# Nanobody substitutions at the strand and helices of PqqD

An aspartate sits in a short loop of the target, with a strand on one side and a helical face of mixed hydrophobic and charged residues on the other. The target is PqqD, the peptide chaperone of pyrroloquinoline quinone biosynthesis, from Alphaproteobacteria. All structures and outcomes here are computed predictions, untested by experiment.

Target sequence: MTAQAPIGSDSKPRLPRGVRLKYDETRGEWLLLAPERVIKLDSIAVEILKRCDGNAGFDAIVDDLVAQFSAERGRVETDVRALLGELAAKRMVDL

Starting nanobody: QVQLQESGGGLVQPGGSLRLSCAASGTYSLFTSMGWYRQAPGKERELVASIFGTVFTSYAESVEGRFTISRDNVKNTLYLQMNSLKPEDTAMYYCRDDEYDSWGQGTQVTVSS

Numbering is sequential along each chain, not an antibody scheme, making that aspartate D42. Every substitution is in the nanobody, and each trial modifies and is compared with the baseline, the best design so far.

## Y28I/E99Y

In CDR1, Y28 has no steady target contact, while E99 in CDR3 grazes target K40. The variant ranks higher and becomes the baseline. I28 still makes no steady contact, Y99 brushes target V38, I39 and K40, and binder D101 gains a salt bridge with K40. That charge pair may contribute, though neither substitution is tested alone.

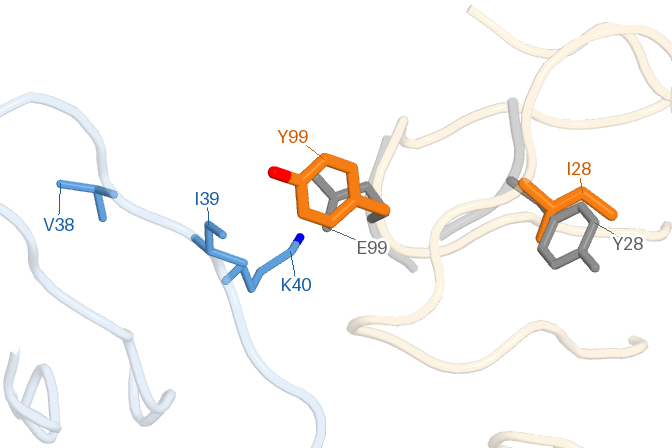
Y28I/E99Y with target V38, I39 and K40, showing old side chains in gray, new ones in orange and target residues in blue. Only one of the repeated predictions is pictured each time, with dashes for its possible hydrogen bonds; the text goes by what most predictions agree on, which may be fewer bonds.

## F31M/T32S/S33T/F52L

In CDR1, F31 lies against target I39, L41, L83, E86, L87 and K90, T32 meets K40 and L41, and S33 hydrogen-bonds to D42. F52 in CDR2 covers target D42, I44, A45 and L83. The result is a far poorer predicted binder. T33 keeps its bond, but M31 reaches only E86, S32 loses contact and L52 retains just I44 and A45. Reduced packing and lost bonds to D42's backbone and K40 probably outweigh new CDR2 contacts.

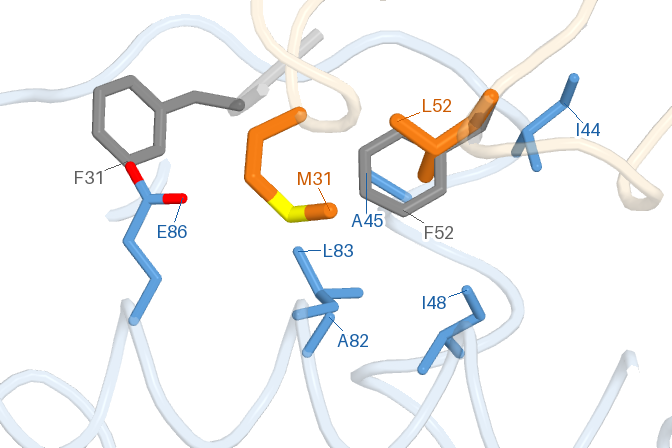
F31M and F52L with target I44, A45, L83 and E86, the old binder laid onto the new pose.

## F52M/Y99R

F52 rests on the target's D42–A45 stretch and L83, while Y99 skims the strand. This pair ranks much lower, with no reliable binding pose. Flexible methionine may replace a flat ring poorly, and arginine could be repelled by target K40.

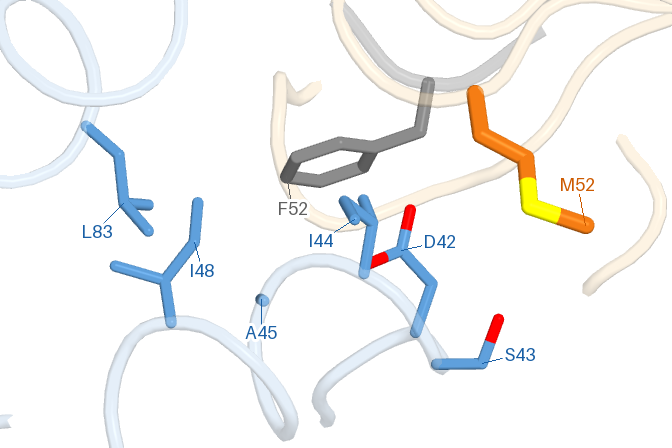
F52M with target D42, I44, A45 and L83.

## F31H/G53L/T54Q/F56L

F31 spans the target's strand and helix. In CDR2, G53 grazes target D79, T54 hydrogen-bonds to it through backbone and side chain, and F56 contacts I44, F69, V76 and D79. The set is expected to hurt badly. The model cannot place the nanobody confidently, perhaps because larger residues crowd D79 as both phenylalanines disappear.

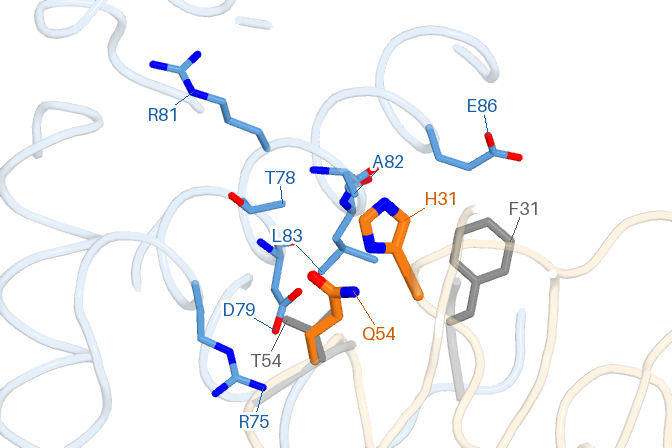
F31H and T54Q laid onto the earlier pose, with target D79, L83 and E86.

## F31Y/Y99L

F31 reaches target L41 within its broad patch, and Y99 lightly touches the same strand. The variant falls far below the baseline. Y31 keeps most contacts but loses L41, L99 touches nothing steadily, and binder D98 and D101 both lose their bonds to target K40. A loosened CDR3 or a poorly accommodated hydroxyl could be responsible.

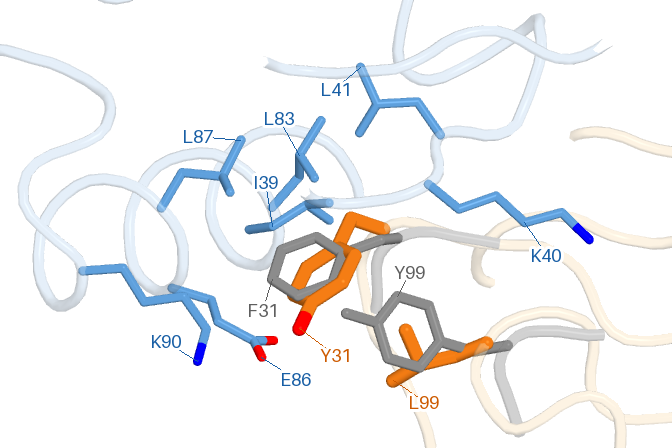
F31Y/Y99L with target I39, K40, L41 and L83.

## F52M/F56T

These two CDR2 rings flank target I44, with F56 extending to F69 and V76. Replacing both gives a much poorer predicted binder, whose placement is uncertain. Threonine is short and polar, so it probably leaves this hydrophobic surface uncovered.

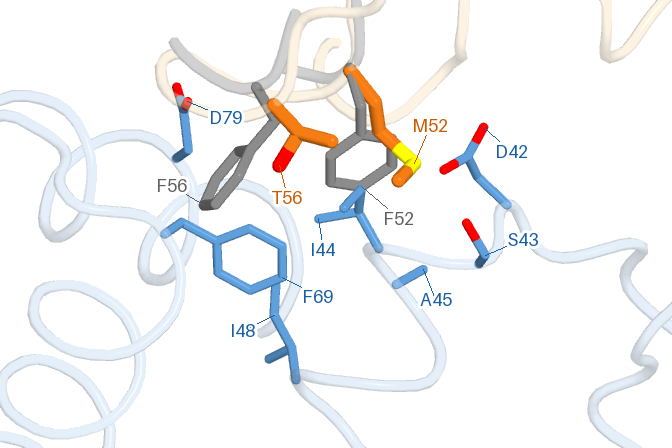
F52M/F56T laid onto the earlier pose, with target I44, A45 and F69.

## T54H/V55I

T54 and the backbone of V55 hydrogen-bond to target D79, and V55 also leans on A71, R75 and V76. The pair ranks far lower and yields no trustworthy pose. Both replacements are larger and may disturb the turn that presents hydrogen-bond donors to the carboxylate.

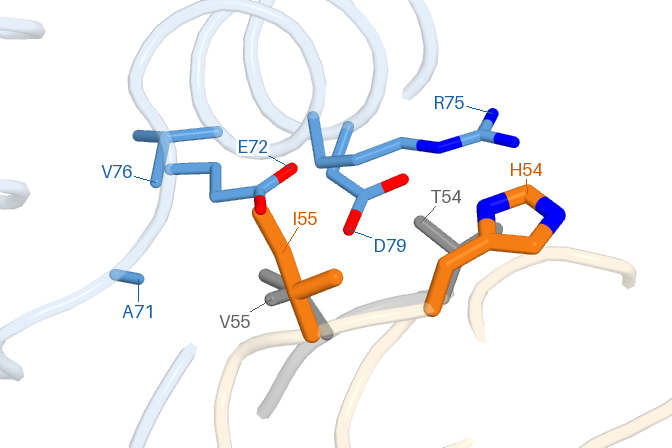
T54H/V55I with target A71, R75, V76 and D79.

## L30F/F31A

L30 touches target A82 and E86, while F31 supplies broad packing and a backbone-to-backbone hydrogen bond with D42. This combination is expected to help and is carried forward. A31 keeps only the backbone bond. F30 sits on A82 and bonds to E86 through its backbone, binder S29 gains a hydrogen bond to E86, and F52 reaches target I48. Moving the ring one position may let CDR1 settle better, so F31's many contacts appear dispensable in this context.

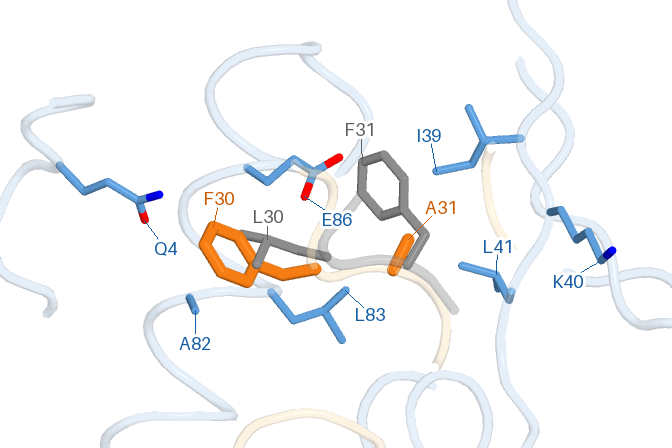
L30F/F31A with target I39, L41, A82, L83 and E86.

## S29V/F52L

S29 hydrogen-bonds to target E86, and F52 now covers D42, I44, A45 and I48. The variant ranks much lower. The pose shifts: V29 meets target K90, L52 trades D42 and I48 for L83, and A31 loses its backbone bond to D42. New hydrophobic contacts seemingly cannot compensate for the displaced loop.

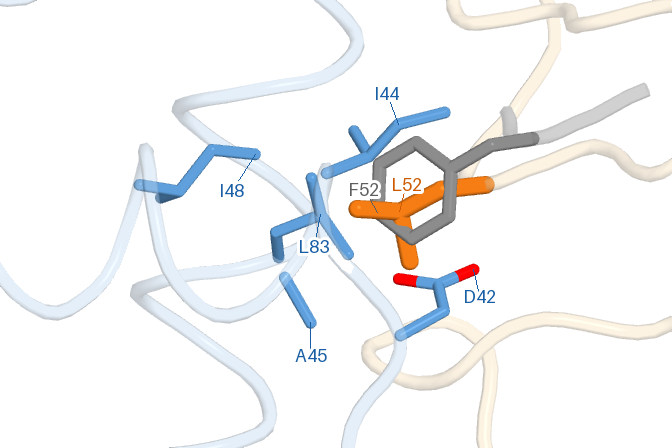
F52L with target D42, I44, A45, I48 and L83.

## F30W/S33R/V55R/R96E

F30 rests on target A82, S33 bonds to D42, V55 lies against R75, and R96 in CDR3 is near the like-charged K40. The outcome is a far poorer predicted binder with no dependable pose. Although R33 and E96 could complement nearby charges, the added bulk may not fit, and R55 could repel target R75.

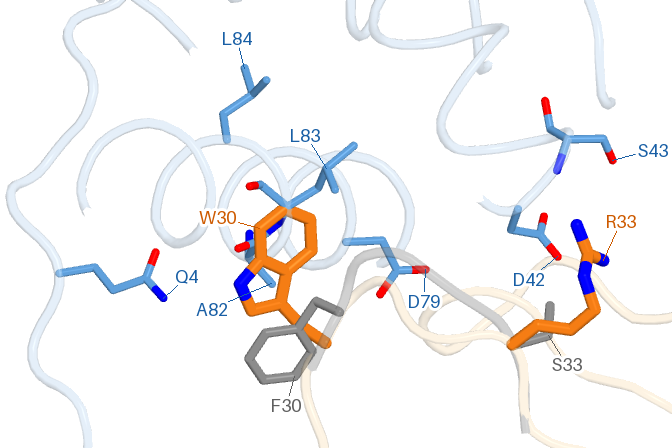
F30W and S33R laid onto the earlier pose, with target D42, A82 and L83.

## S33Y/V55T

S33 bonds to target D42, while V55 contacts A71, R75 and V76. The substitutions are expected to hurt considerably. Y33 hydrogen-bonds to target D42 and S43, and T55 adds bonds to R75's backbone and D79. However, F52 loses D42 and I48, and F56 loses its packing on D79, suggesting that the extra bonds come at the expense of aromatic fit.

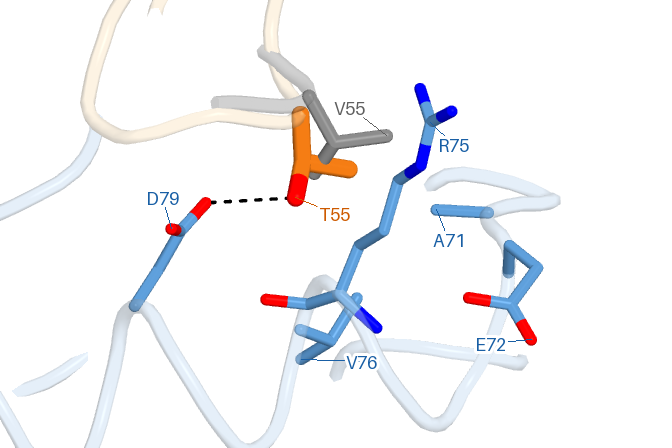
V55T with target A71, R75, V76 and D79.

## F30L/F52G/R96E/D98E

F30 and F52 lie on the target's helices. R96 is near target K40, and D98 bonds to K40 through its backbone while sitting close to the like-charged D42. This variant ranks far lower, and its docking is unresolved. Glycine removes all side-chain packing at position 52, a plausible cause among the four.

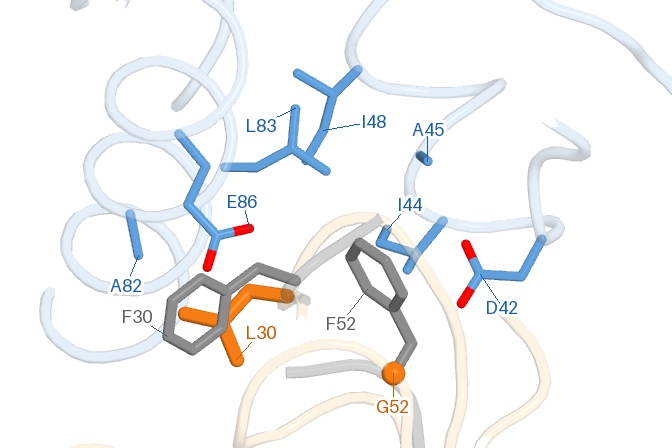
F30L and F52G with target I44, A45, I48 and A82.

## T32G/S33A/V55A/D98S

T32 touches target K40 and L41, S33 bonds to D42, V55 contacts A71, R75 and V76, and D98 carries a negative charge near D42. The result is a better predicted binder and the new baseline. G32 grazes D42 and A33 nestles against it, while A55 and S98 preserve their backbone bonds to D79 and K40. Relieving charge repulsion and trimming bulk may both help, but their shares cannot be separated.

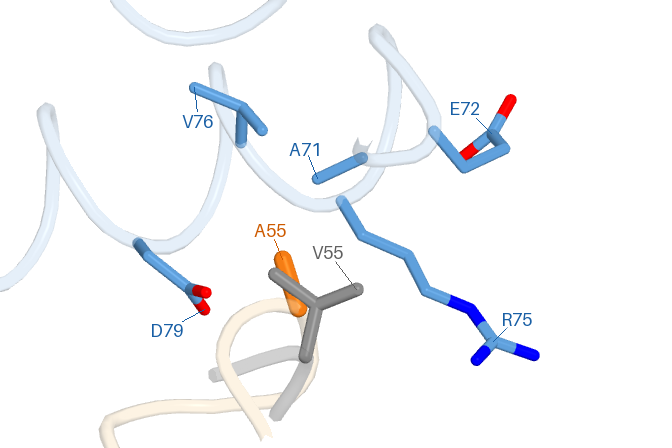
V55A with target A71, R75, V76 and D79.

## S29E/S98K

S29 hydrogen-bonds to target E86, and S98's backbone to K40. The pair ranks lower. E29 forms a salt bridge with target K90 and K98 another with D42, but both original hydrogen bonds disappear and E29 sits near E86. Those costs probably exceed the value of the new charge pairs.

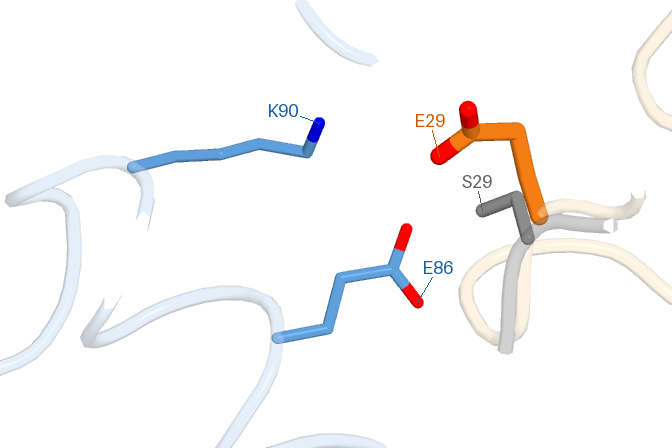
S29E with target E86 and K90.

## F56Y/Y99M

F56 contacts target I44, F69, V76 and D79, and Y99 now rests on I39. This is a much poorer predicted binder. M99 still meets I39, whereas Y56 loses V76 and D79. The hydroxyl may displace the ring, though these modest contact changes do not fully explain the drop.

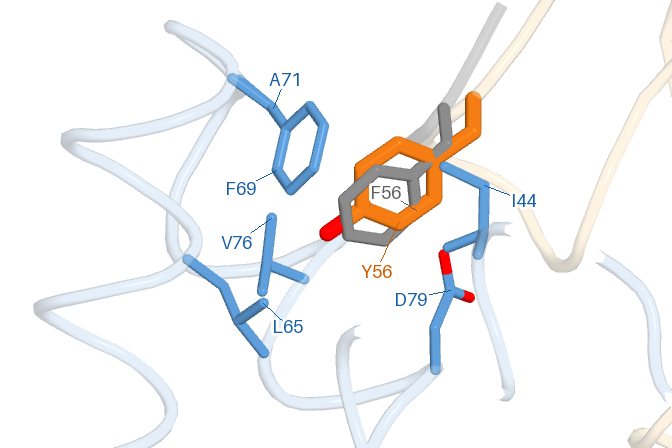
F56Y with target I44, F69, V76 and D79.

## S29A/A31R/F52N/T54S

S29, A31 and T54 hydrogen-bond to target E86, D42 and D79 respectively, and F52 covers I44, A45 and I48. The set is expected to hurt severely, and no convincing pose emerges. Polar asparagine probably suits that hydrophobic patch poorly, and alanine cannot make serine's side-chain bond.

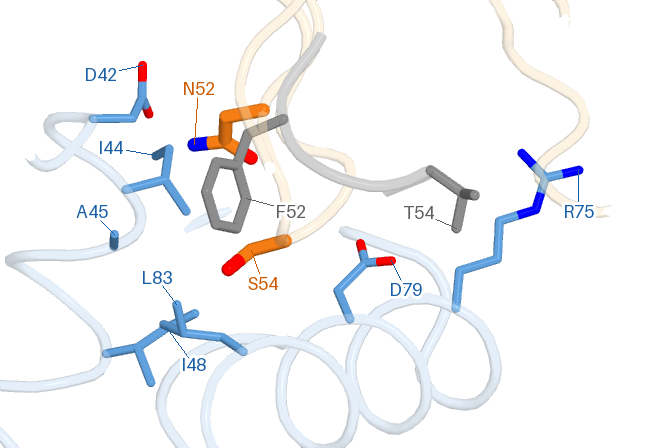
F52N and T54S laid onto the earlier pose, with target I44, I48 and D79.

## S29N/A31V/G32S/A55W

S29 bonds to target E86, A31 and G32 adjoin D42, and A55 touches R75 and V76. The variant ranks well below the baseline, by a large margin, and has no reliable pose. Every replacement adds bulk, which may obstruct the close approach of both loops.

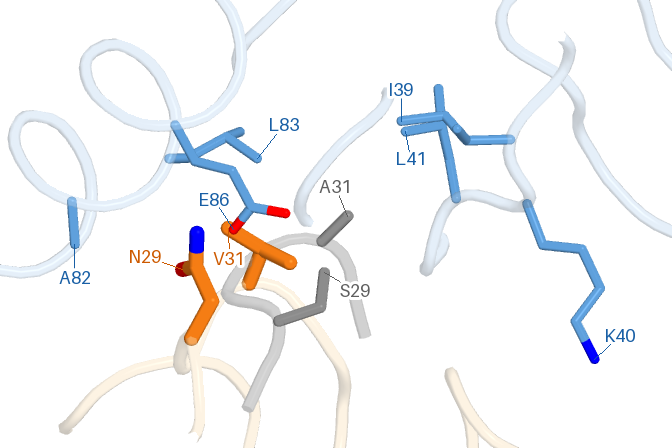
S29N and A31V laid onto the earlier pose, with target L41, L83 and E86.

## F52G/S98F

F52 covers target D42, I44, A45 and I48, and S98 bonds to K40. The predicted binder is far poorer, with no confident placement. Removing the CDR2 ring probably leaves a gap that a new ring in CDR3 cannot fill.

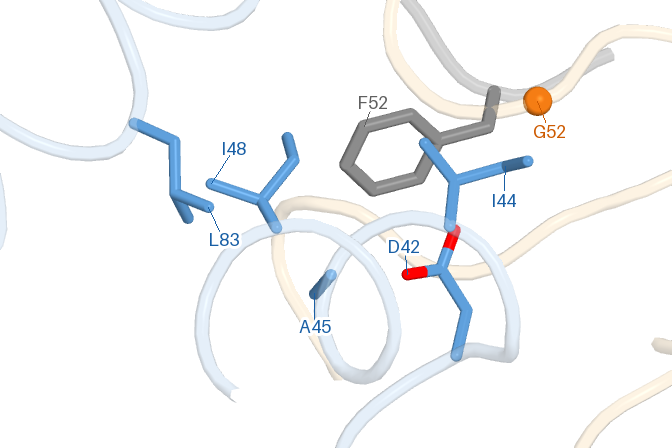
F52G with target D42, I44, A45 and I48.

## What the predictions favor

The best design combines Y28I/L30F/F31A/T32G/S33A/V55A/D98S/E99Y. It ranks far higher than the start, and its predicted interface is confident.

Final nanobody: QVQLQESGGGLVQPGGSLRLSCAASGTISFAGAMGWYRQAPGKERELVASIFGTAFTSYAESVEGRFTISRDNVKNTLYLQMNSLKPEDTAMYYCRDSYYDSWGQGTQVTVSS

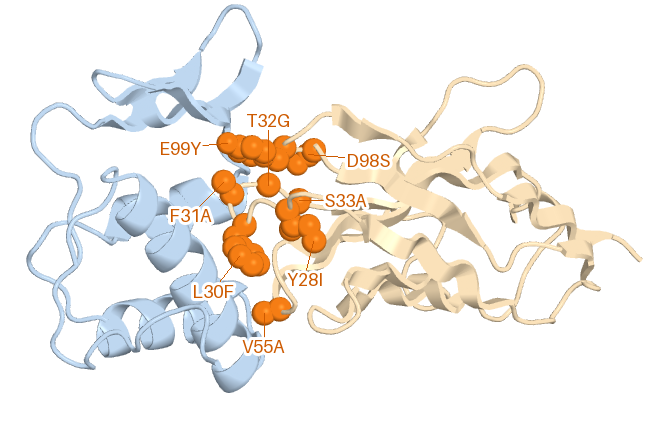
The final complex, with the target pale blue, the binder pale orange and side chains that differ from the start as orange spheres.

The predictions favor phenylalanine at binder positions 52 and 56, covering target I44, A45, I48, F69 and V76. Every variant replacing either ranks far lower, although always alongside other substitutions. Binder F30 on target A82 and Y99 on I39 extend the packing.

The target's charged residues appear best met by compact hydrogen-bonding groups: binder S29 and the F30 backbone at E86, T54 and the A55 backbone at D79, and the backbones of A31 and S98 at D42 and K40. With the CDR1 ring at position 30, small residues are favored at 31–33 and 55, and a small neutral one at 98. The changes to avoid are added bulk near target D42 or D79, loss of the CDR2 rings, and new salt bridges or hydrogen bonds that sacrifice the existing fit.